# Building a Minibinder Around One Tyrosine on a DUF5675 Domain

One tyrosine stands out on this surface. In the modelled complex, four binder side chains gather around it: a methionine, a phenylalanine, a glutamate and a leucine. The ring offers a broad nonpolar face and the hydroxyl offers a polar partner, so a binder can address it in two ways at once.

The tyrosine belongs to a DUF5675 domain-containing protein, the target here. The binder is a 79-residue minibinder built mostly from helices, with loops at both ends that also reach the target.

Target sequence: MKLTLNRKFKGQTYTIGDLSINGKFFCNTIEDAVRKLPATCPDTPRGRSCTCREKVYSKTAIPAGTYKVTLQYSPKYKKKMPYLHDVPHFLGILIHSGNTEGDSAGCIIVGKNTVKGKVLESRTTFQKLYAMLESERDITIQII

Starting binder sequence: QPYLGLDFEGDPRLRAAAEALARRDYPAAEAAFRRIIDDPRFRMKFFDLLRVMGPSDDDPDAPEFRRFKARLERRAGLQ

Backbone model:
């Protein structure tokens, strides 16, 4: 299964995208602001937190690229959650529910972007996505 | 056991903090943070730990946790 996230609006504080599943539009997303990060991070491949000045704490979207996705146990949510592997500069990146970039801290929030700067119906949208992911073993997300 | 890419092995201060957060023992988690606050490698990993292990917004503890996290962010100059 291939997820594609097209970042169609890159604002100063938030990013709005379109998430497609196997080439078919599924929902919108909201993330933090896209920032120019160094291509590599010496810390995150070693399980260490990024200290780059270019990464604004809790306000930076993950780099564009292709990431493996698996359902991994999250202590925060107390269940398996869609987790992105090997994200430069970032540890613990999930796809989850929420409404604004303030709920993100680098994660990808799914919903319907019917109001500027927000996604609505996020819990319902996430539940539908989760049901589709549960039966899959080989999931990737391409962020462009 | 990696928690979403966080490696706690070989770091007793981070393991102590993770255990305290799992019990919702914020005073113990703060004590663990105070032992590492001067080392930027471990200070930032603690804030990643809070994000990964802290209660979700639906948890009854969420208001207390948000105040706790905001206090530590302010002490660390992250606001």
């Amino acid at each position: 299964m291939k997820l594609t996230l097209n970042r169609k609006f890159k604002g100063q504080t938030y990013t709005i995208g379109d998430l497609s599943i196997n080439g078919k539009f599924f929902c919108n997303t909201i993330e933090d602001a896209v920032r120019k990060l160094p291509a590599t991070c010496p810390d995150t491949p070693r399980g260490r937190s990024c200290t780059c000045r270019e990464k604004v704490y809790s306000k930076t979207a993950i780099p564009a690229g292709t990431y493996k996705v698996t359902l991994q146990y999250s202590p925060k949510y107390k269940k398996k959650m869609p987790y992105l592997h090997d994200v430069p500069h970032f540890l613990g990146i999930l796809i989850h529910s929420g409404n604004t970039e303030g709920d993100s801290a680098g994660c990808i929030i799914v919903g319907k972007n019917t109001v500027k700067g927000k996604v609505l119906e996020s819990r319902t949208t996430f539940q539908k996505l989760y049901a589709m992911l549960e039966s899959e073993r080989d999931i990737t997300i391409q962020i462009i | 056991q990696p928690y979403l890419g966080l490696d706690f092995e070989g770091d007793p201060r981070l393991r102590a903090a993770a255990e305290a957060l799992a019990r919702r023992d914020y005073p113990a988690a703060e004590a663990a943070f105070r032992r590492i606050i001067d080392d930027p490698r471990f200070r930032m990993k603690f804030f990643d730990l809070l994000r990964v292990m802290g209660p979700s917004d639906d948890d009854p503890d969420a208001p207390e946790f948000r105040r706790f996290k905001a206090r530590l962010e302010r002490r660390a100059g992250l606001q």

The tyrosine is the target's Tyr57. Around it lie a strand and loop running from Gln72 to Lys78, a loop at Leu91 to Leu94, and a charged patch near Arg48. The binder meets them with its N-terminal loop, its third helix, the loop after that helix, and its C-terminal end.

Structures and binding outcomes alike were computed from models, and none has been tested in the laboratory. In each trial, substitutions were made in the best design so far, called the working design, and the result was compared with it.

## The N-terminal loop and the tyrosine cluster

Trial 1 combined Tyr3 to Phe with Phe42 to Ala. Once the double variant was adopted, the binder was predicted to bind the target more tightly, and it became the working design. Residue 3 sits in the binder's N-terminal loop, where tyrosine packed against the target's Pro75, and phenylalanine kept that contact. Residue 42, on helix 3, had no steady contact with the target before or after. Nearby, the binder's Met44 began to pack on the target's Thr51. The tyrosine's hydroxyl had no partner in the starting model, so shedding it may have cost little, but the two substitutions were not tested apart.

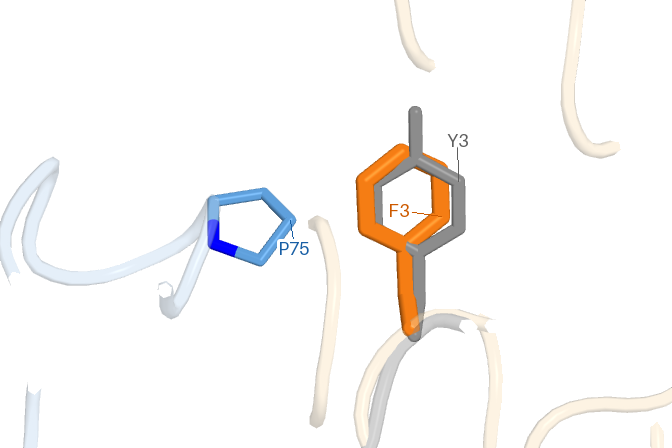
Tyr3 to Phe beside the target's Pro75, with the old side chain in gray, the new one in orange and the target's residue in blue. Here and below, any dashes link polar atoms that lie close in one sampled model; the discussion ignores those that don't recur across predictions.

Trial 2 changed Pro55 to Phe. The variant was scored against the working design, and its predicted binding was judged far worse, so the working design stayed as it was. Pro55 lies in the loop after helix 3, where it made only slight contact with the target's Lys76. With phenylalanine there, the modelling did not settle on a trustworthy placement for the residue. Without one, the contacts cannot explain the drop.

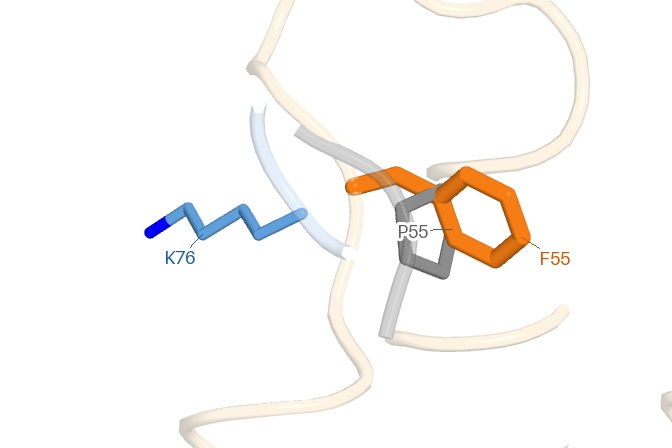
Pro55 to Phe in the loop after helix 3, near the target's Lys76.

Trial 3, at the C-terminal end: Leu78 to Gly in the binder — predicted to weaken binding to the target severely. The substitution was dropped. Leu78 had packed on the target's Tyr57, and glycine made no steady contact. Two helix 3 residues, Met44 and Phe47, also lost their packing on that tyrosine. There were gains elsewhere: the binder's Glu9 packed on the target's Arg48, and the Arg24 side chain hydrogen-bonded to the backbone of Pro75, no longer crowding the like-charged Lys78. Glycine has no side chain with which to cover the ring, which probably accounts for at least part of the loss.

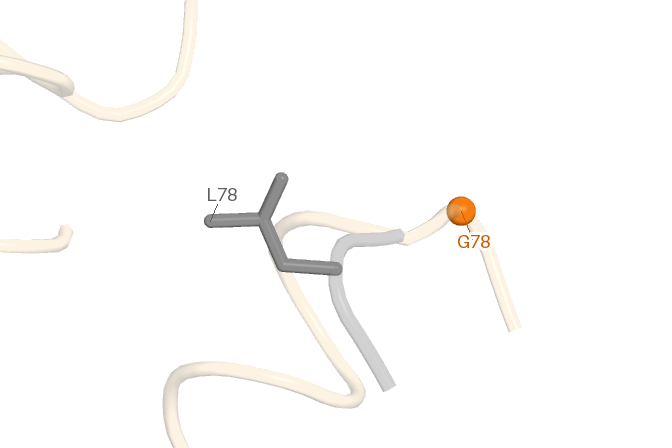
Leu78 to Gly, with the old binder laid onto the new pose; no target residue lies close enough to be drawn.

## Helix 3 and the charged rim

Trial 4 changed Lys45 to Arg. Once this variant was adopted, the binder was predicted to bind the target more tightly, and arginine was carried forward. Lys45, on helix 3, had no steady contact in the working design. The arginine's side chain hydrogen-bonded to the backbone of the target's Ser49, although it also came close to Arg48, which carries the same charge. One helical turn earlier, the binder's Arg41 gained a salt bridge with the target's Asp43. These new polar contacts may have outweighed the repulsion between the two arginines.

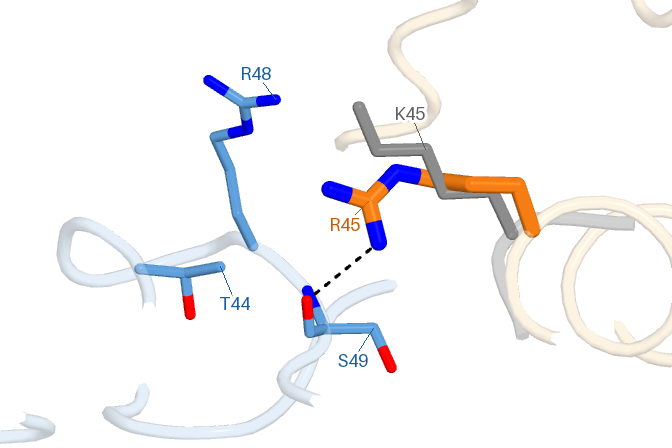
Lys45 to Arg on helix 3, near the target's Thr44, Arg48 and Ser49.

Trial 5 brought together Arg41 to Lys, Asp48 to Ser and Asp59 to Glu. The triple variant was scored against the working design, and its predicted binding was judged worse, so none of the three was kept. Yet every direct contact at these positions survived. Lys41 still paired with the target's Asp43, Ser48 still hydrogen-bonded to Ser49 and packed on Leu91, and Glu59 still paired with Lys78. The losses were elsewhere: the binder's Leu4 gave up a backbone-to-backbone hydrogen bond with Gly92, and Ser56 stopped packing on Lys76. The contacts do not show which substitution was responsible.

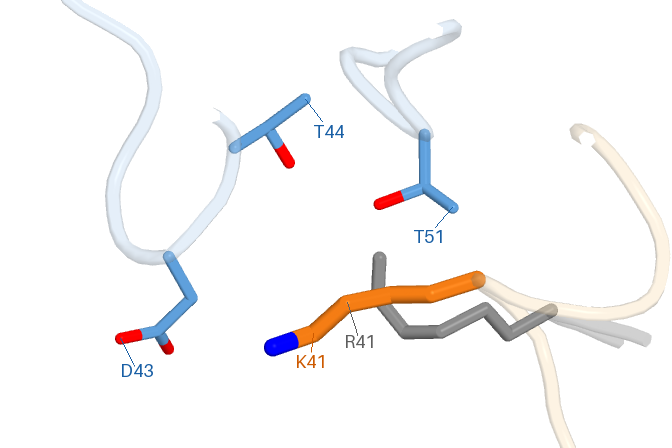
Arg41 to Lys on helix 3, near the target's Asp43, Thr44 and Thr51.

Trial 6, in the loop after helix 3: Asp58 to Thr in the binder — predicted to weaken binding to the target. The working design kept its aspartate. Asp58 had formed a salt bridge with the target's Arg123, while threonine made no steady contact. The salt bridge between the binder's Arg41 and the target's Asp43 disappeared too. Threonine carries no charge to pair with an arginine, which is a likely reason for the weaker prediction.

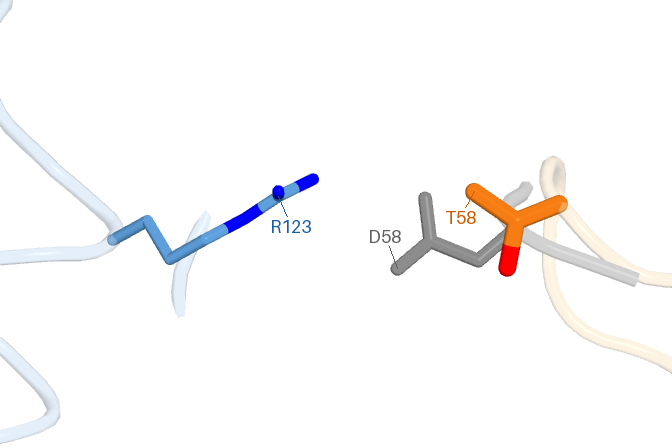
Asp58 to Thr, near the target's Arg123.

Trial 7 combined Gln1 to Glu, Glu9 to Leu and Glu73 to Asp. Once the triple variant was adopted, the binder was predicted to bind the target far more loosely, and all three substitutions were set aside. Residue 1 touched nothing steadily in either form. Glu9 had formed a salt bridge with the target's Arg48, which leucine did not replace. Glu73, on helix 4, had both hydrogen-bonded to Tyr57 and packed on it, and aspartate did neither. The whole pose shifted, and Leu4 lost its packing on Ser74 and Leu94 and its backbone hydrogen bond to Tyr83. Leucine's lack of charge and aspartate's shorter reach fit the two direct losses, but the trial cannot divide the blame.

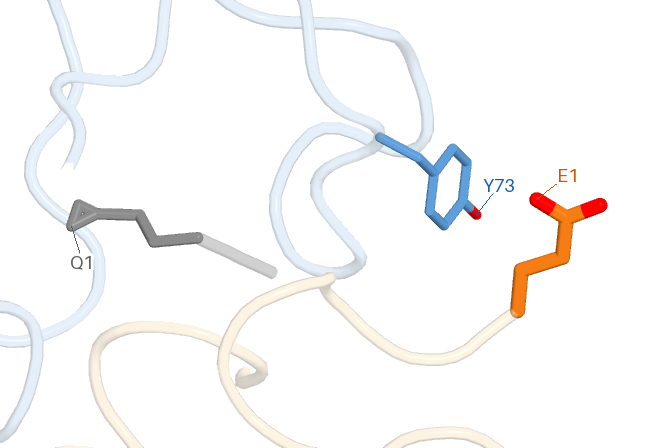
Gln1 to Glu near the target's Tyr73, with the old binder laid onto the new pose.

## The middle of helix 3 and its neighbours

Trial 8 changed Arg51 to Trp. The variant was scored against the working design, and its predicted binding was judged far worse, so arginine remained. The Arg51 side chain had hydrogen-bonded to the backbone of the target's Leu91 and Gly92. Tryptophan kept only the Gly92 bond, but packed on Lys76, Ser104, Ala105 and Cys107. In the N-terminal loop, Phe3 gained packing on Ser74, while Leu4 lost its packing on Ser74 and Leu94 and its backbone bond with Gly92. The much bulkier side chain may have disturbed this neighbouring loop by more than its own new contacts repaid.

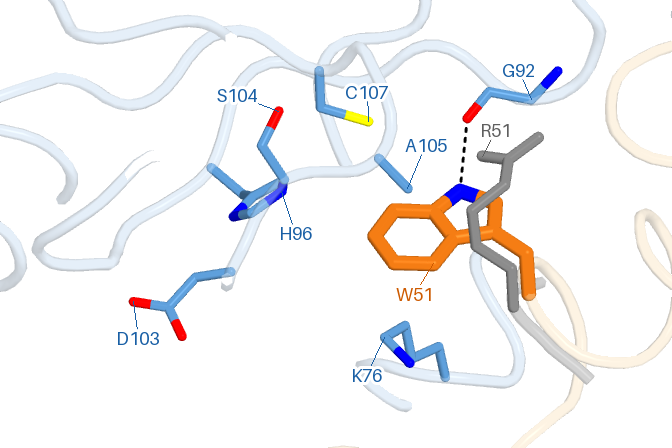
Arg51 to Trp, near the target's Lys76, Gly92, His96, Asp103, Ser104, Ala105 and Cys107.

Trial 9, further along helix 3: Met53 to Glu in the binder — predicted to weaken binding to the target severely. Methionine was retained. It had only grazed the target's Pro75, whereas glutamate packed on it more fully. Leu4 again lost its backbone bond with Gly92. A charged side chain is a poor match for a nonpolar proline, which may be why the closer contact did not help.

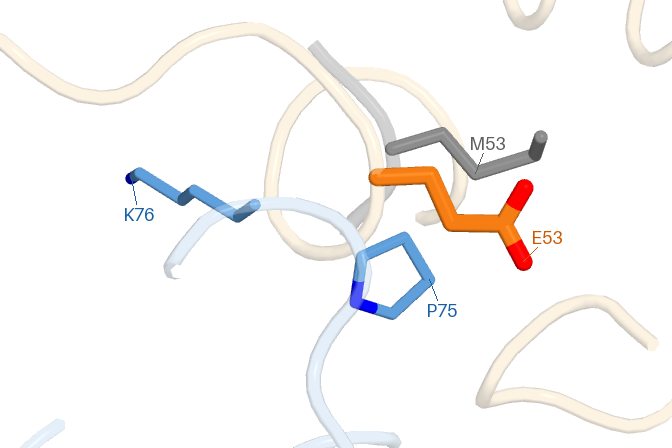
Met53 to Glu, near the target's Pro75 and Lys76.

Trial 10 joined Leu6 to Asn, Arg45 to Glu and Ser56 to Arg. Once the triple variant was adopted, the binder was predicted to bind the target more loosely, and it was not carried forward. Glu45 looked promising by itself: it formed a salt bridge with the target's Arg48 and still hydrogen-bonded to the backbone of Ser49. Arg56 packed on Lys76 and Tyr77, as serine had. Asn6, however, only brushed Leu91, where leucine had packed, along with Gly47 and Arg48. Phe8 took up packing on Leu91, and Arg41 moved against Thr44 and near Arg48. Meanwhile Leu4 lost its backbone bonds to Tyr83 and Gly92, and Asp7 lost its salt bridge with Arg48. Polar asparagine is a weaker match for a leucine, but the three effects cannot be separated.

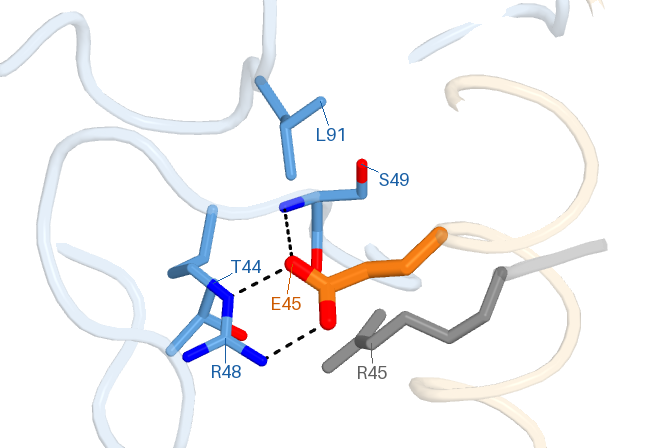
Arg45 to Glu, near the target's Thr44, Arg48, Ser49 and Leu91.

## The N-terminal stretch and the tyrosine again

Trial 11 combined Leu4 to Pro, Ile36 to Val and Asp58 to Thr. The triple variant was scored against the working design, and its predicted binding was judged better, so all three substitutions were carried forward. This is surprising at first sight. Leu4 had packed on the target's Gln72, Ser74, Tyr83 and Leu94 and made backbone hydrogen bonds to Tyr83 and Gly92; Pro4 packed only on Tyr83. Thr58 gave up the salt bridge with Arg123 for a slight touch. Residue 36, on helix 2, had no steady contact either way. But Gln1 gained a backbone-to-backbone hydrogen bond with the target's Tyr73, Pro2 packed on that same tyrosine, and Phe3 moved from Pro75 to Gln72. The resettled N-terminus may have made up for what was lost. Since Asp58 to Thr had looked unfavorable alone in an earlier background, it should not be given the credit.

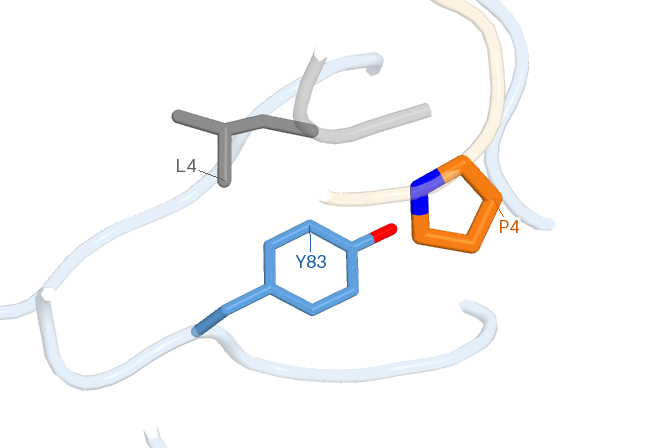
Leu4 to Pro near the target's Tyr83, with the old binder laid onto the new pose.

Trial 12, two loops at once: Pro2 to Ala, Gly5 to Asp and Ser56 to Gly in the binder — predicted to weaken binding to the target severely. The working design was unchanged. Pro2 had packed on the target's Tyr73, while alanine merely grazed Gln72. Asp5 lost glycine's faint contact with Arg48 and Leu91. Gly56 kept only a trace of serine's packing on Lys76 and Tyr77. Arg41 did pack on Asp43, but Phe3 lost its backbone bond with Tyr73, and Leu6 lost its packing on Pro75. Alanine and glycine are smaller than the residues they replaced, which fits the thinner contacts, though no single substitution can be blamed.

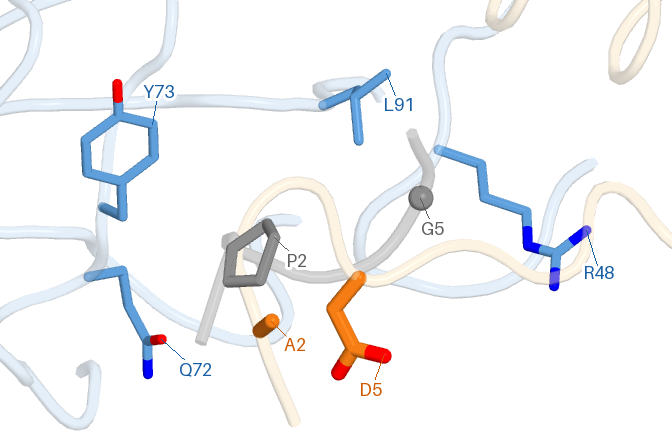
Pro2 to Ala and Gly5 to Asp, near the target's Arg48, Gln72, Tyr73 and Leu91.

Trial 13 changed Phe47 to Leu. Once this variant was adopted, the binder was predicted to bind the target far more loosely, and phenylalanine stayed. Both side chains packed on the target's Tyr57 from helix 3. Around them, Arg45 came close to the like-charged Arg48, and Pro2 lost its packing on Tyr73. Leucine is nonpolar but not aromatic, so one inference is that this tyrosine favors another ring against it.

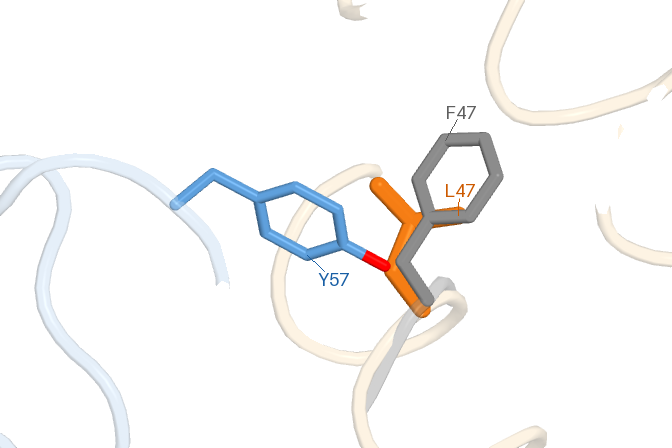
Phe47 to Leu on helix 3, against the target's Tyr57.

Trial 14 combined Pro2 to Arg, Phe3 to Tyr and Phe33 to Tyr. The triple variant was scored against the working design, and its predicted binding was judged far worse, so it was rejected. Arg2 barely reached the target's Gln72 and lost proline's packing on Tyr73. Tyr3 kept phenylalanine's packing on Gln72, Ser74, Tyr83, Gly92 and Leu94, and added packing on Tyr73 and a hydrogen bond to Ser74, but its backbone bond with Tyr73 was gone. Residue 33, on helix 2, made no steady contact in either form. Leu6 also lost Pro75. The added hydroxyl's bond evidently did not offset the other changes, whose separate costs are unknown.

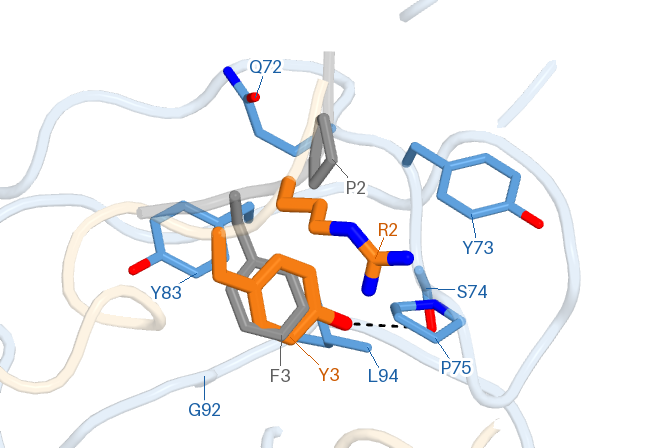
Pro2 to Arg and Phe3 to Tyr, near the target's Gln72, Tyr73, Ser74, Pro75, Tyr83, Gly92 and Leu94.

## Loop prolines and the turn after helix 3

Trial 15, one proline in each loop: Pro4 to Phe and Pro55 to Asp in the binder — predicted to weaken binding to the target severely. Both prolines were kept. Pro4 had packed on the target's Tyr83, and Pro55 had lightly touched Lys76. Neither replacement could be placed with confidence, so the contacts offer no explanation and the two effects remain entangled.

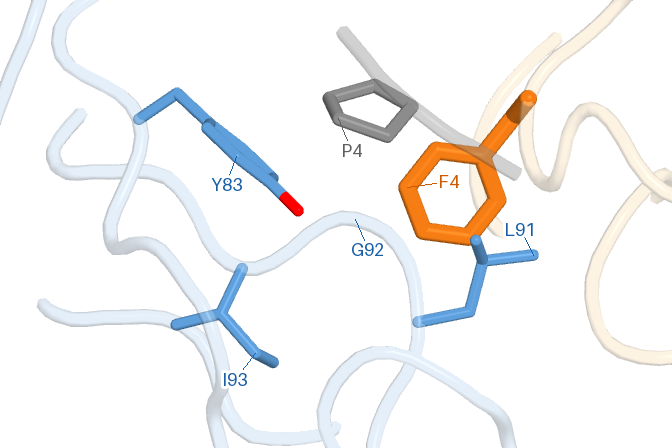
Pro4 to Phe near the target's Tyr83, Leu91, Gly92 and Ile93, with the variant laid onto the earlier design's pose.

Trial 16 paired Pro40 to Arg with Pro55 to Met. Once the double variant was adopted, the binder was predicted to bind the target far more loosely, and neither substitution was kept. Pro40, on helix 3, had grazed the target's Thr51. Arginine packed on that threonine and hydrogen-bonded to both its side chain and its backbone. Met55 touched Lys76 as lightly as proline had. Elsewhere, Phe3 lost its backbone bond with Tyr73, Leu6 lost Pro75, and Arg24 moved away from Lys78. The direct contacts improved, so they do not explain the poor result.

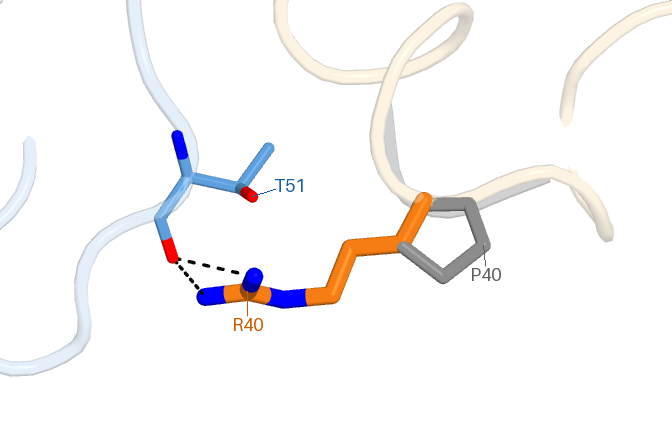
Pro40 to Arg on helix 3, near the target's Thr51.

Trial 17 changed Pro4 to Phe alone. The variant was scored against the working design, and its predicted binding was judged far worse, so proline remained. This time the pose was readable. Phe4 packed on the target's Gln72, Ser74, Tyr83 and Leu94, where proline had packed only on Tyr83, and Leu6 reached Leu91. In exchange, Gln1 lost its backbone bond with Tyr73, Pro2 lost its packing there, and Phe3 lost Gln72. Arg45 also drew near Arg48. The larger ring may have crowded out its neighbours.

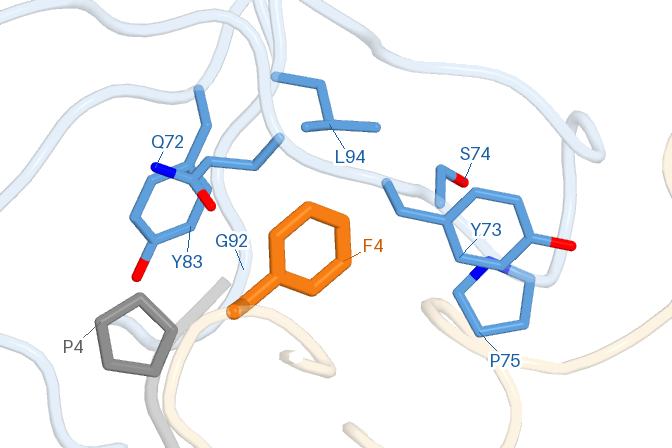
Pro4 to Phe, near the target's Gln72, Tyr73, Ser74, Pro75, Tyr83, Gly92 and Leu94.

Trial 18, in the turn after helix 3: Ser56 to Glu in the binder — predicted to weaken binding to the target. Serine was kept. Both residues packed on the target's Lys76 and Tyr77, and no salt bridge with the lysine appeared. Arg45 came near Arg48, and Phe3 lost its backbone bond with Tyr73. The contacts at position 56 itself do not account for the result.

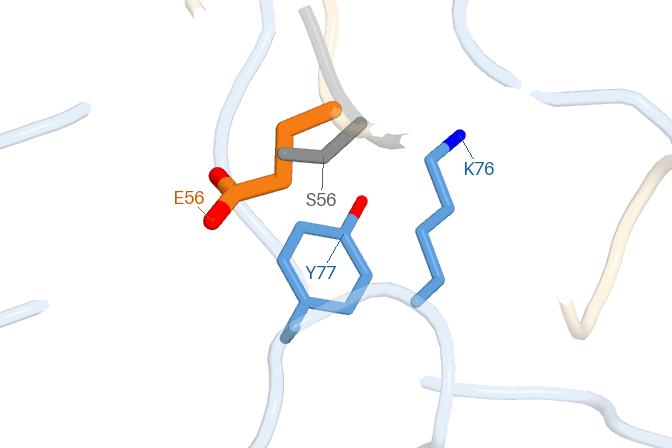
Ser56 to Glu, near the target's Lys76 and Tyr77.

## The assembled interface

The best design overall was the one that emerged from trial 11. It differs from the start by Tyr3 to Phe, Leu4 to Pro, Ile36 to Val, Phe42 to Ala, Lys45 to Arg and Asp58 to Thr, and its predicted binding was far better than the starting design's.

Final binder sequence: QPFPGLDFEGDPRLRAAAEALARRDYPAAEAAFRRVIDDPRARMRFFDLLRVMGPSDTDPDAPEFRRFKARLERRAGLQ

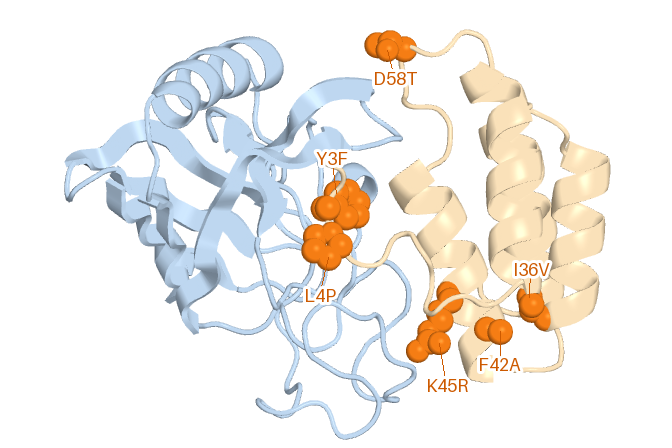
The whole final complex, with the target in pale blue, the binder in pale orange and the side chains that differ from the start shown as orange spheres.

## What this target wants from a binder

The predictions favor nonpolar cover around the target's Tyr57. Phe47 and Leu78 have the clearest support, since changing either one alone was costly: position 47 favored an aromatic ring over leucine, and position 78 needed a real side chain. Met44 packs there too but was never varied. Glu73 adds a hydrogen bond, though its shortening to aspartate was tried only alongside other changes.

At the N-terminus, the predictions favor a compact proline at position 4, at least over phenylalanine, with Phe3 lying across the strand and Pro2 against Tyr73. The evidence for positions 2 and 3 is softer, because their substitutions always came in groups.

On helix 3, Arg51 suits the backbone at Leu91 and Gly92, and a nonpolar residue suits position 53 beside Pro75. Arginine was preferred to lysine at position 45. Asp58 is ambiguous: losing its charge hurt alone, yet was tolerated within a better combination.

The predictions advise against bulk at positions 4, 51 and 55, against charge at position 53, and against glutamate at position 56. They also advise against judging a substitution by its own contacts alone. Trp51, Glu53 and Phe4 all gained packing at their own positions, yet each was predicted to bind far worse, with contacts lost elsewhere in the N-terminal loop.